The target is the toxin YoeB from Pseudomonadota.

Target sequence: MMLTWASQAWQDYLYWQSRDKKTLKRINTLIKDIQRQPFQGLGDPEPLRHQWSGYWSRRIDREHRLVYKVTDNAVVIVQCRYHY

Starting nanobody, numbered sequentially along the chain: QVQLQESGGGLVQAGGSLRLSCTTSGFISSSALISWFRQAPGEEREFVGAILVEFGDTDYADSVEGRFTISRDNAKNTFYLQMNSLKTEDTAVYYCARTRRFPISSDEPKKYAVWGQGTQVTVSS

A model of the two together, with the target as the first chain:
């Protein structure tokens, strides 16, 4: 399954790379698990409510979520910083 | 600083069509939403629909799904709300709004950082 990055997600990833290797390792672990099993597994995977078919989240920590979209052939990382 | 401006409102007969525009200035994050809300007198703002800026995916309120379509022009500075099969209950002031980032919920006005001034749509029977 291909891995694709939205521009914001890549900026978030680089933020973690320069500032917090522990969080970056958590994100990498979540991404590997998403590629293996996109709808279950680590980080309490949840579909986003009714508005966004095919969009999911996983918990990075209390403050941050990994938001991704699952297509037939790819996982698209939408963002990996903040929650709101 | 990003600003939003709506245009294209007016008077239209029930069953008719109208296209609203939302013109943006400044930077828009790839994970942001542009959304349309509407407000009738004495009511709270109601979610109409949203488009995810980078990917073009859309979501609509049940009351407008199948009748309204959100799109973005090729220059990427203007977002449209195409309204077809209009009903008198669609009468409202229509606002476009933008989030800073992809929110978990798209239908909460509090998630939107920037709002337009609104354009009136009146649907007569």
């Amino acid at each position: 399954m291909m891995l694709t990055w939205a521009s914001q997600a890549w900026q978030d990833y680089l933020y973690w790379q320069s500032r917090d290797k522990k969080t970056l390792k958590r994100i990498n672990t979540l991404i590997k698990d998403i590629q293996r099993q996109p709808f279950q597994g680590l980080g309490d995977p949840e579909p986003l409510r009714h508005q966004w078919s095919g969009y999911w989240s996983r918990r990075i920590d209390r403050e941050h979520r990994l938001v991704y979209k699952v297509t037939d052939n790819a996982v698209v990382i939408v963002q990996c910083r903040y929650h709101y | 600083q990003v600003q939003l401006q709506e245009s294209g409102g007016g008077l239209v007969q029930a069953g008719g069509s109208l296209r609203l525009s939302c013109t943006t200035s400044g930077f828009i994050s790839s994970s942001a939403l542009i959304s349309w809300f509407r407000q009738a007198p004495g009511e709270e703002r109601e979610f109409v629909g949203a488009i995810l800026v980078e990917f073009g995916d859309t979501d609509y309120a049940d009351s407008v799904e199948g009748r309204f379509t959100i799109s973005r022009d090729n220059a990427k500075n203007t977002f449209y709300l195409q309204m077809n099969s209009l009903k008198t209950e669609d009468t409202a002031v229509y606002y476009c709004a933008r989030t800073r980032r992809f929110p978990i919920s798209s239908d909460e006005p509090k998630k939107y950082a920037v709002w337009g001034q609104g354009t009136q749509v009146t649907v007569s029977s």

All structures and binding effects described here are computed predictions, not measurements.

## Mutant 1: S106N

Binder S106, in CDR3, rests against target W52. The S106N mutant is predicted to bind about as tightly as the parent sequence, meaning the best design so far, and is not kept. Asparagine still meets W52, and binder I104 gains a contact with target Y84. Either small polar side chain seems to serve here.

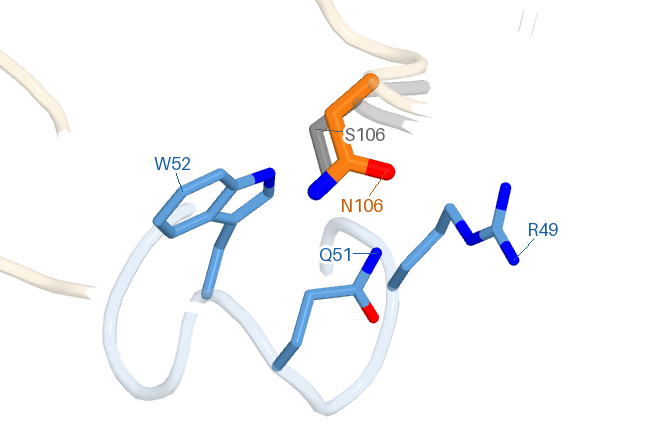
S106N beside target R49, Q51 and W52, with the old side chain in gray, the new one in orange and target residues in blue. Throughout, dashed lines are the polar contacts of just the one model drawn; a bond that most other predictions lack is treated as absent in the text.

## Mutant 2: R101M

In CDR3, R101 forms a salt bridge with target D12 and lies against Q8 and Y82, although the target's positively charged R81 is close. Once R101M is introduced, the binder is expected to hold the target more loosely, so the change is dropped. The mutant cannot be placed reliably. Losing the salt bridge probably costs more than relieving the repulsion saves.

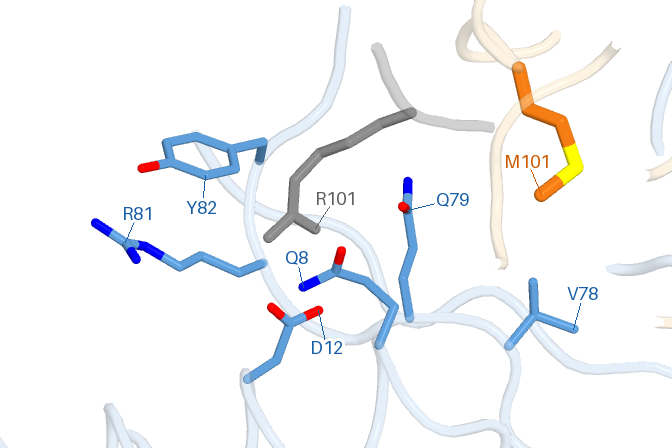
R101M laid onto the parent pose, with target Q8, D12, R81 and Y82.

## Mutant 3: I104D

I104 in CDR3 makes a hydrophobic contact with target L48. On this prediction, I104D would make binding much weaker, and isoleucine stays. No dependable bound structure emerges, but a carboxylate beside leucine would plausibly give up its water without finding a charged partner.

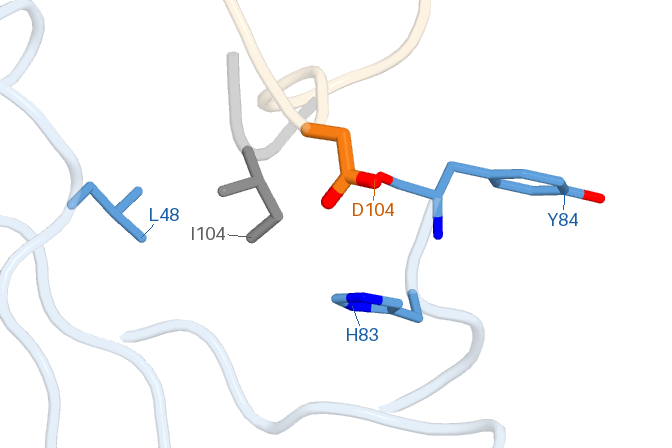
I104D superimposed on the parent pose, near target L48, H83 and Y84.

## Mutant 4: S29R

S29 in CDR1 hydrogen-bonds to target Q8. In the modelled complex, S29R binds about as favorably as the parent sequence, which is retained. Arginine finds no lasting partner, while binder I104 picks up target Y84. The serine's hydrogen bond appears to be worth little, or its loss is offset.

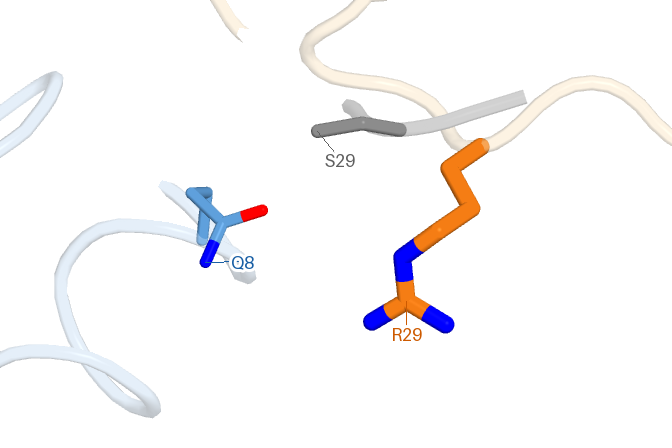
S29R shown with target Q8.

## Mutant 5: D57V+R101Y

D57 in CDR2 touches and hydrogen-bonds to target Y55 and forms a salt bridge with K69. Binder R101 pairs with target D12 and contacts Q8 and Y82. The double mutant is predicted to bind less tightly than the parent sequence and is set aside. Its pose is uncertain. Neither replacement can form a salt bridge, a likely cause, though their effects cannot be separated.

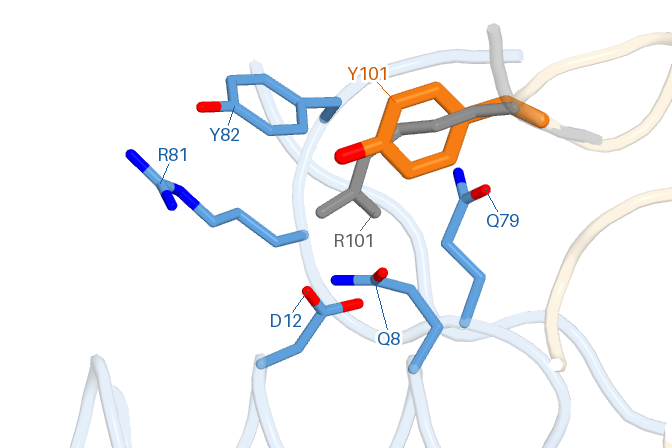
R101Y among target Q8, D12, Q79, R81 and Y82.

## Mutant 6: P103T

P103 in CDR3 has no persistent contact with the target. With P103T in place, the binder is expected to bind more tightly, and this mutant becomes the parent sequence. Threonine hydrogen-bonds to the backbone of target Y84. Binder F102 trades target Y55 and V78 for Y84, binder I104 reaches target R49, and binder S30 bonds to the target's S7 backbone, while binder A50 leaves target W52. Replacing proline may help both by supplying a hydrogen-bond donor and by letting the loop resettle.

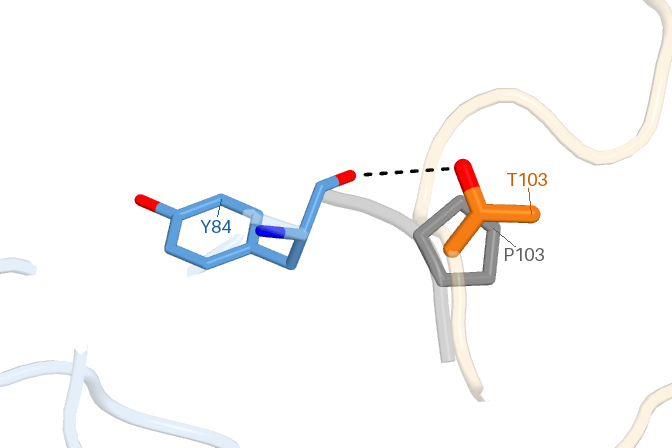
P103T next to target Y84.

## Mutant 7: S29D+T58D

Binder S29 hydrogen-bonds to target Q8, while T58 in CDR2 only grazes target Q51. By this calculation, S29D+T58D would weaken binding, so neither change is kept. The binder's placement is too uncertain for contacts to explain the loss or assign it to either aspartate.

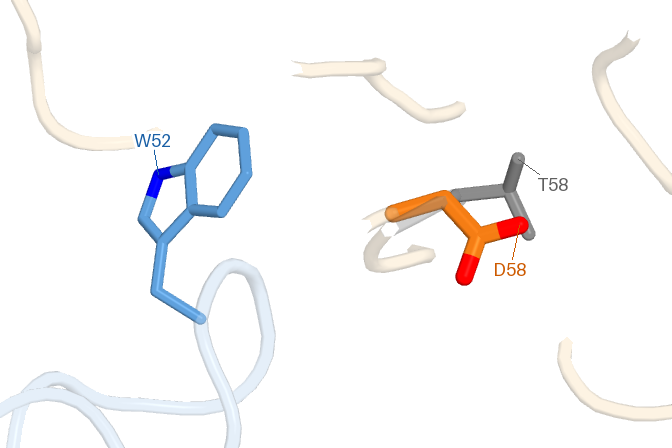
T58D shown with target W52.

## Mutant 8: L52F+S105D

L52 in CDR2 sits against target W52 and Y55, and S105 in CDR3 brushes target R49. In the modelled complex, L52F+S105D binds far more favorably than the parent sequence and replaces it. The binder shifts: F52 reaches target V78 as well as both aromatic residues, and D105 forms a backbone-to-backbone hydrogen bond with target Y84. Binder A50 regains target W52 and binder E54 bonds to target S7, while S29 and S30 in CDR1 lose hydrogen bonds. The larger ring probably fills the hydrophobic patch better, but this mutant alone cannot apportion the gain.

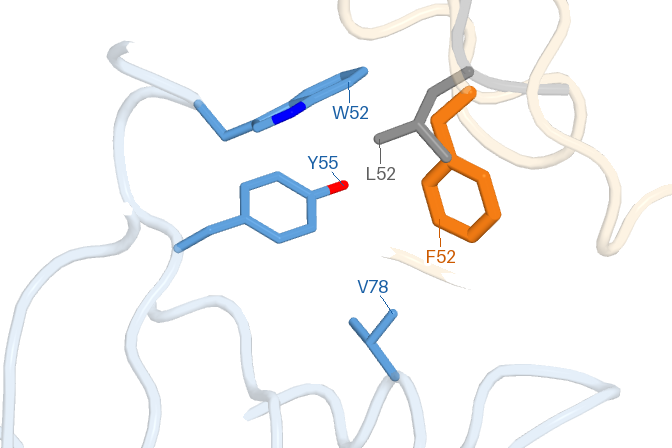
L52F beside target W52, Y55 and V78.

## Mutant 9: F52L+I104V

Binder F52 contacts target W52, Y55 and V78. Binder I104 now lies against target H83 and shares a backbone hydrogen bond with Y84. F52L+I104V is predicted to bind much less tightly than the parent sequence and is discarded. Leucine falls short of V78, valine only skims Y84, and binder R101 and Y112 also lose contact with target Y84. Both smaller side chains may leave the interface underfilled.

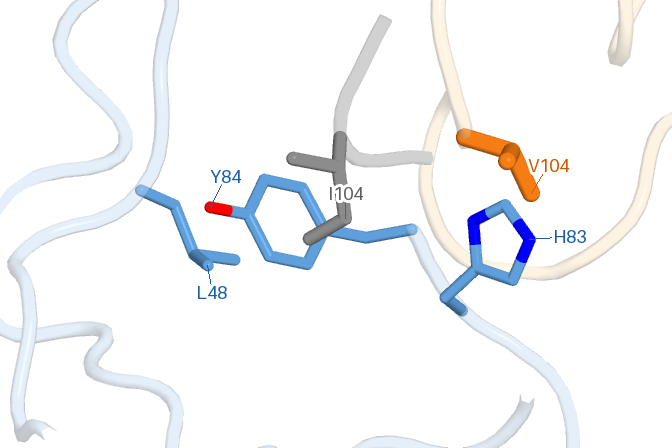
I104V near target L48, H83 and Y84.

## Mutant 10: D59E+I104F

D59 in CDR2 lies against target H50, Q51 and W52 and hydrogen-bonds to W52, while binder I104 engages target H83 and the Y84 backbone. Once both changes are made, modelled binding is much looser, and the parent sequence stands. Glutamate keeps the same neighbors but not the hydrogen bond. Phenylalanine leaves H83 and Y84 for target L48, S57, R65 and V67. Either larger side chain may disturb a hydrogen-bond geometry that extra packing cannot replace.

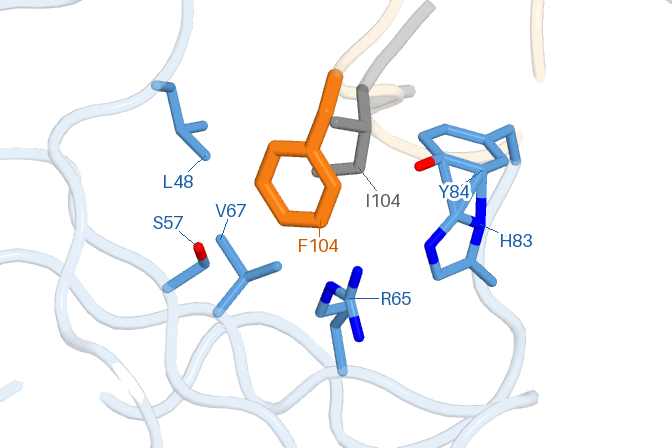
I104F with target L48, S57, R65, V67, H83 and Y84.

## Mutant 11: D59F

Binder D59 sits along the target's H50–W52 loop, hydrogen-bonded to W52. On this prediction, D59F would make binding far weaker, so aspartate remains. The ring contacts target Q51, W52 and Y55, but binder F52 and D57 lose target W52, even as binder F47 and T103 gain contacts on that loop. Phenylalanine cannot reproduce the hydrogen bond and probably crowds its neighbors.

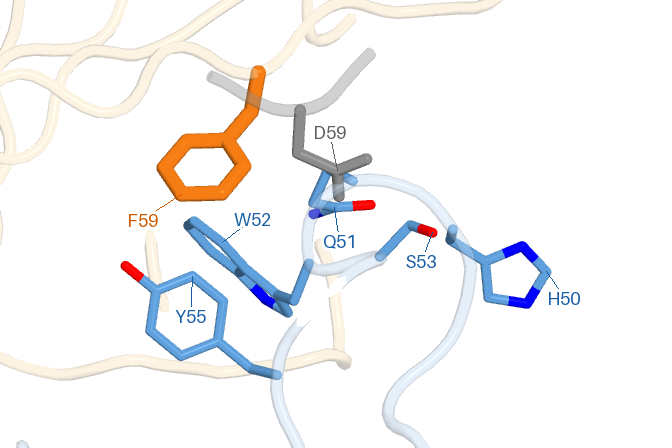
D59F beside target H50, Q51, W52, S53 and Y55.

## Mutant 12: T99S+K111L

Neither T99 nor K111, both in CDR3, touches the target consistently. In the computed complex, T99S+K111L binds far more favorably than the parent sequence, and both changes are carried forward. L111 settles against target Y84, while S99 still has no stable partner. Binder F55 gains target K69, binder I104 regains target L48, and binder R101 hydrogen-bonds to target Q79 instead of the R81 backbone. Leucine covering the tyrosine ring is a plausible explanation, although S99 could contribute through loop shape.

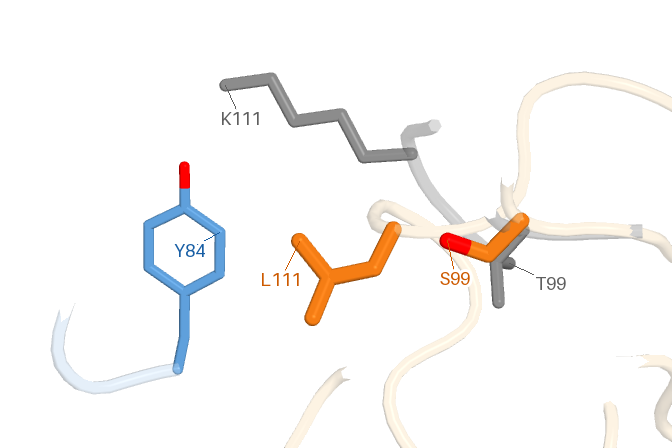
T99S+K111L with target Y84, the previous binder laid onto the new pose.

## Mutant 13: S31N+L111Q

S31 in CDR1 lightly touches target S7 and Q8, and binder L111 rests on target Y84. S31N+L111Q is predicted to bind much less tightly than the parent sequence and is not retained. Asparagine hydrogen-bonds to Q8 and glutamine still meets Y84, but binder E54 and I104 lose their packing against target S7 and Y84, respectively. A polar amide may cover the ring less well than leucine, though N31 could also be responsible.

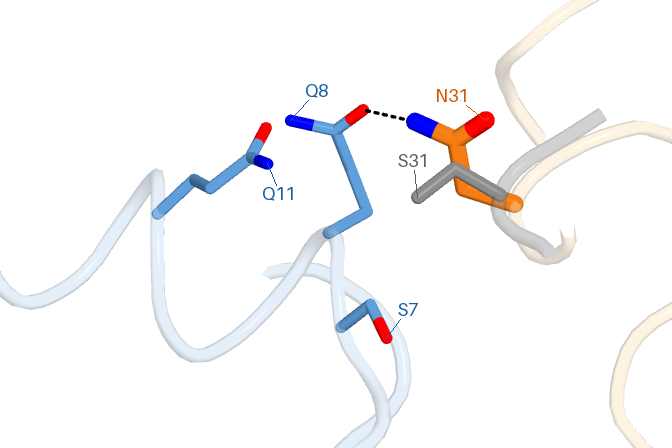
S31N near target S7, Q8 and Q11.

## Mutant 14: F52L

Binder F52 spans target W52, Y55 and V78. Once leucine is restored, the binder is expected to bind far more loosely, so phenylalanine stays. Leucine keeps W52 and Y55 but misses V78, and binder F55 loses target K69. New hydrogen bonds from binder R101 and S106 do not compensate. This single change isolates the value of F52, which likely comes from the ring's reach and its fit against aromatic neighbors.

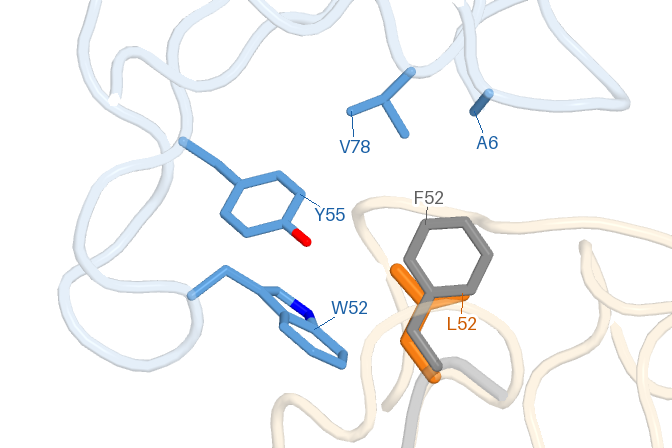
F52L with target A6, W52, Y55 and V78.

## Mutant 15: D59I+L111Q

Binder D59 now contacts target Q51 and W52, and binder L111 contacts target Y84. By this calculation, D59I+L111Q would weaken binding greatly, and both changes are dropped. Isoleucine keeps the aspartate's neighbors, but glutamine no longer holds Y84. Binder A50 and I104 lose target W52 and V67, respectively. Lost packing at 111, a branched nonpolar residue at 59, or both could account for the result.

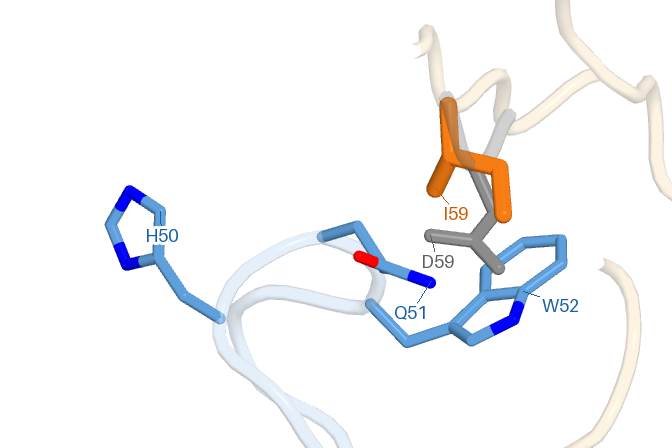
D59I beside target H50, Q51 and W52.

## Mutant 16: E54D+F55W

In CDR2, E54 lies against target A6 and S7, hydrogen-bonding to the serine's side chain and backbone. Binder F55 contacts target A6, K69 and V76. In the modelled complex, E54D+F55W binds far less favorably than the parent sequence, which is kept. Aspartate makes only glancing contact, tryptophan lies on target T4 and V76, and binder L111 loses target Y84. The shorter acid probably cannot reach its hydrogen-bond partners, and the indole may be too bulky, but neither is tested alone.

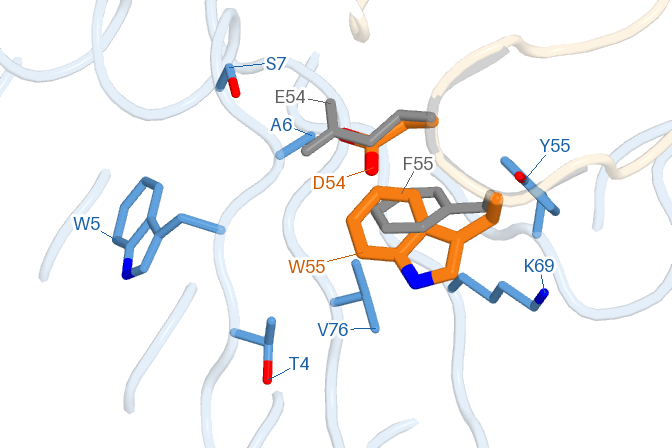
E54D+F55W with target T4, A6, S7, K69 and V76.

## Mutant 17: D57E+D107Y

Binder D57 hydrogen-bonds to target Y55 and pairs with K69, while D107 in CDR3 touches and hydrogen-bonds to target H50. D57E+D107Y is predicted to bind much less tightly than the parent sequence and is set aside. Glutamate preserves the interactions of D57, whereas tyrosine leaves H50 for target Q51. Binder F55, R101 and L111 lose their links to target K69, Q79 and Y84, respectively. The missing H50 bond may matter, as may displacement of neighbors by either larger residue.

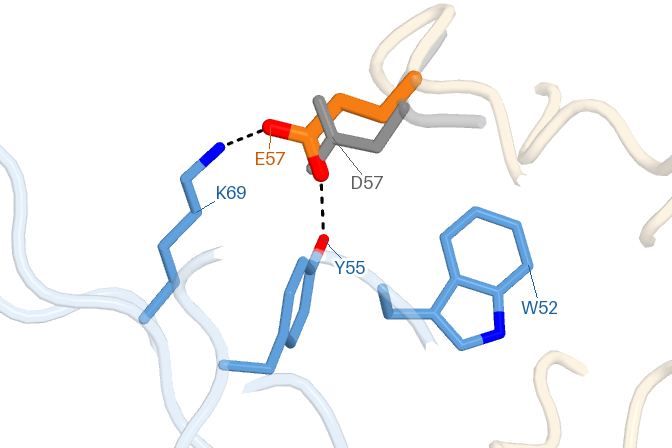
D57E near target W52, Y55 and K69.

## Final design and target preferences

The best design is mutant 12, which carries L52F+T99S+P103T+S105D+K111L. It is predicted to bind far more strongly than the starting nanobody, with a confidently modelled interface.

Final sequence: QVQLQESGGGLVQAGGSLRLSCTTSGFISSSALISWFRQAPGEEREFVGAIFVEFGDTDYADSVEGRFTISRDNAKNTFYLQMNSLKTEDTAVYYCARSRRFTIDSDEPKLYAVWGQGTQVTVSS

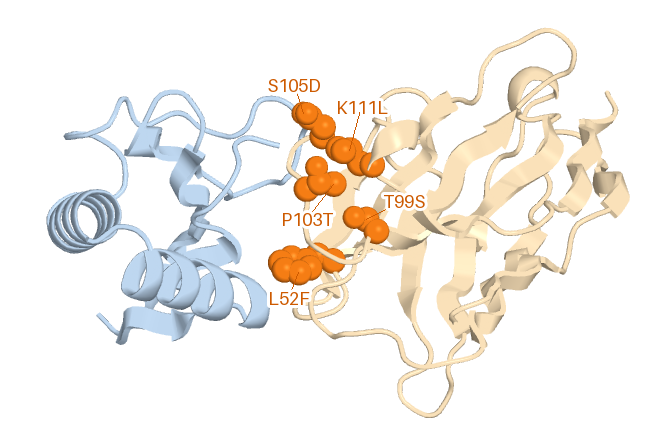
The whole final complex, with the target in pale blue, the binder in pale orange and side chains that differ from the start as orange spheres.

The predictions favor a binder that covers target W52, Y55 and V78 with aromatic rings, here F52 and F102, with the most direct evidence for F52. Around target L48 and Y84, they favor aliphatic side chains at binder 104 and probably 111, with threonine rather than proline at 103. Binder S99 and D105 accompany gains but are never tested alone.

Around this core, the favored design pairs binder R101 with target D12, D57 with target Y55 and K69, E54 with target S7, and D107 with target H50. It also keeps a short acid at binder 59 beside target Q51 and W52, and phenylalanine at 55 against target A6 and V76. Support for positions 54, 55, 57 and 107 comes only from paired changes.

The predictions argue against shortening binder 52 to leucine, placing an acid at 104, removing the charge at 101 or adding bulk at 59. Even conservative swaps between aspartate and glutamate warrant caution, whereas positions 29 and 106 tolerate the single changes tried.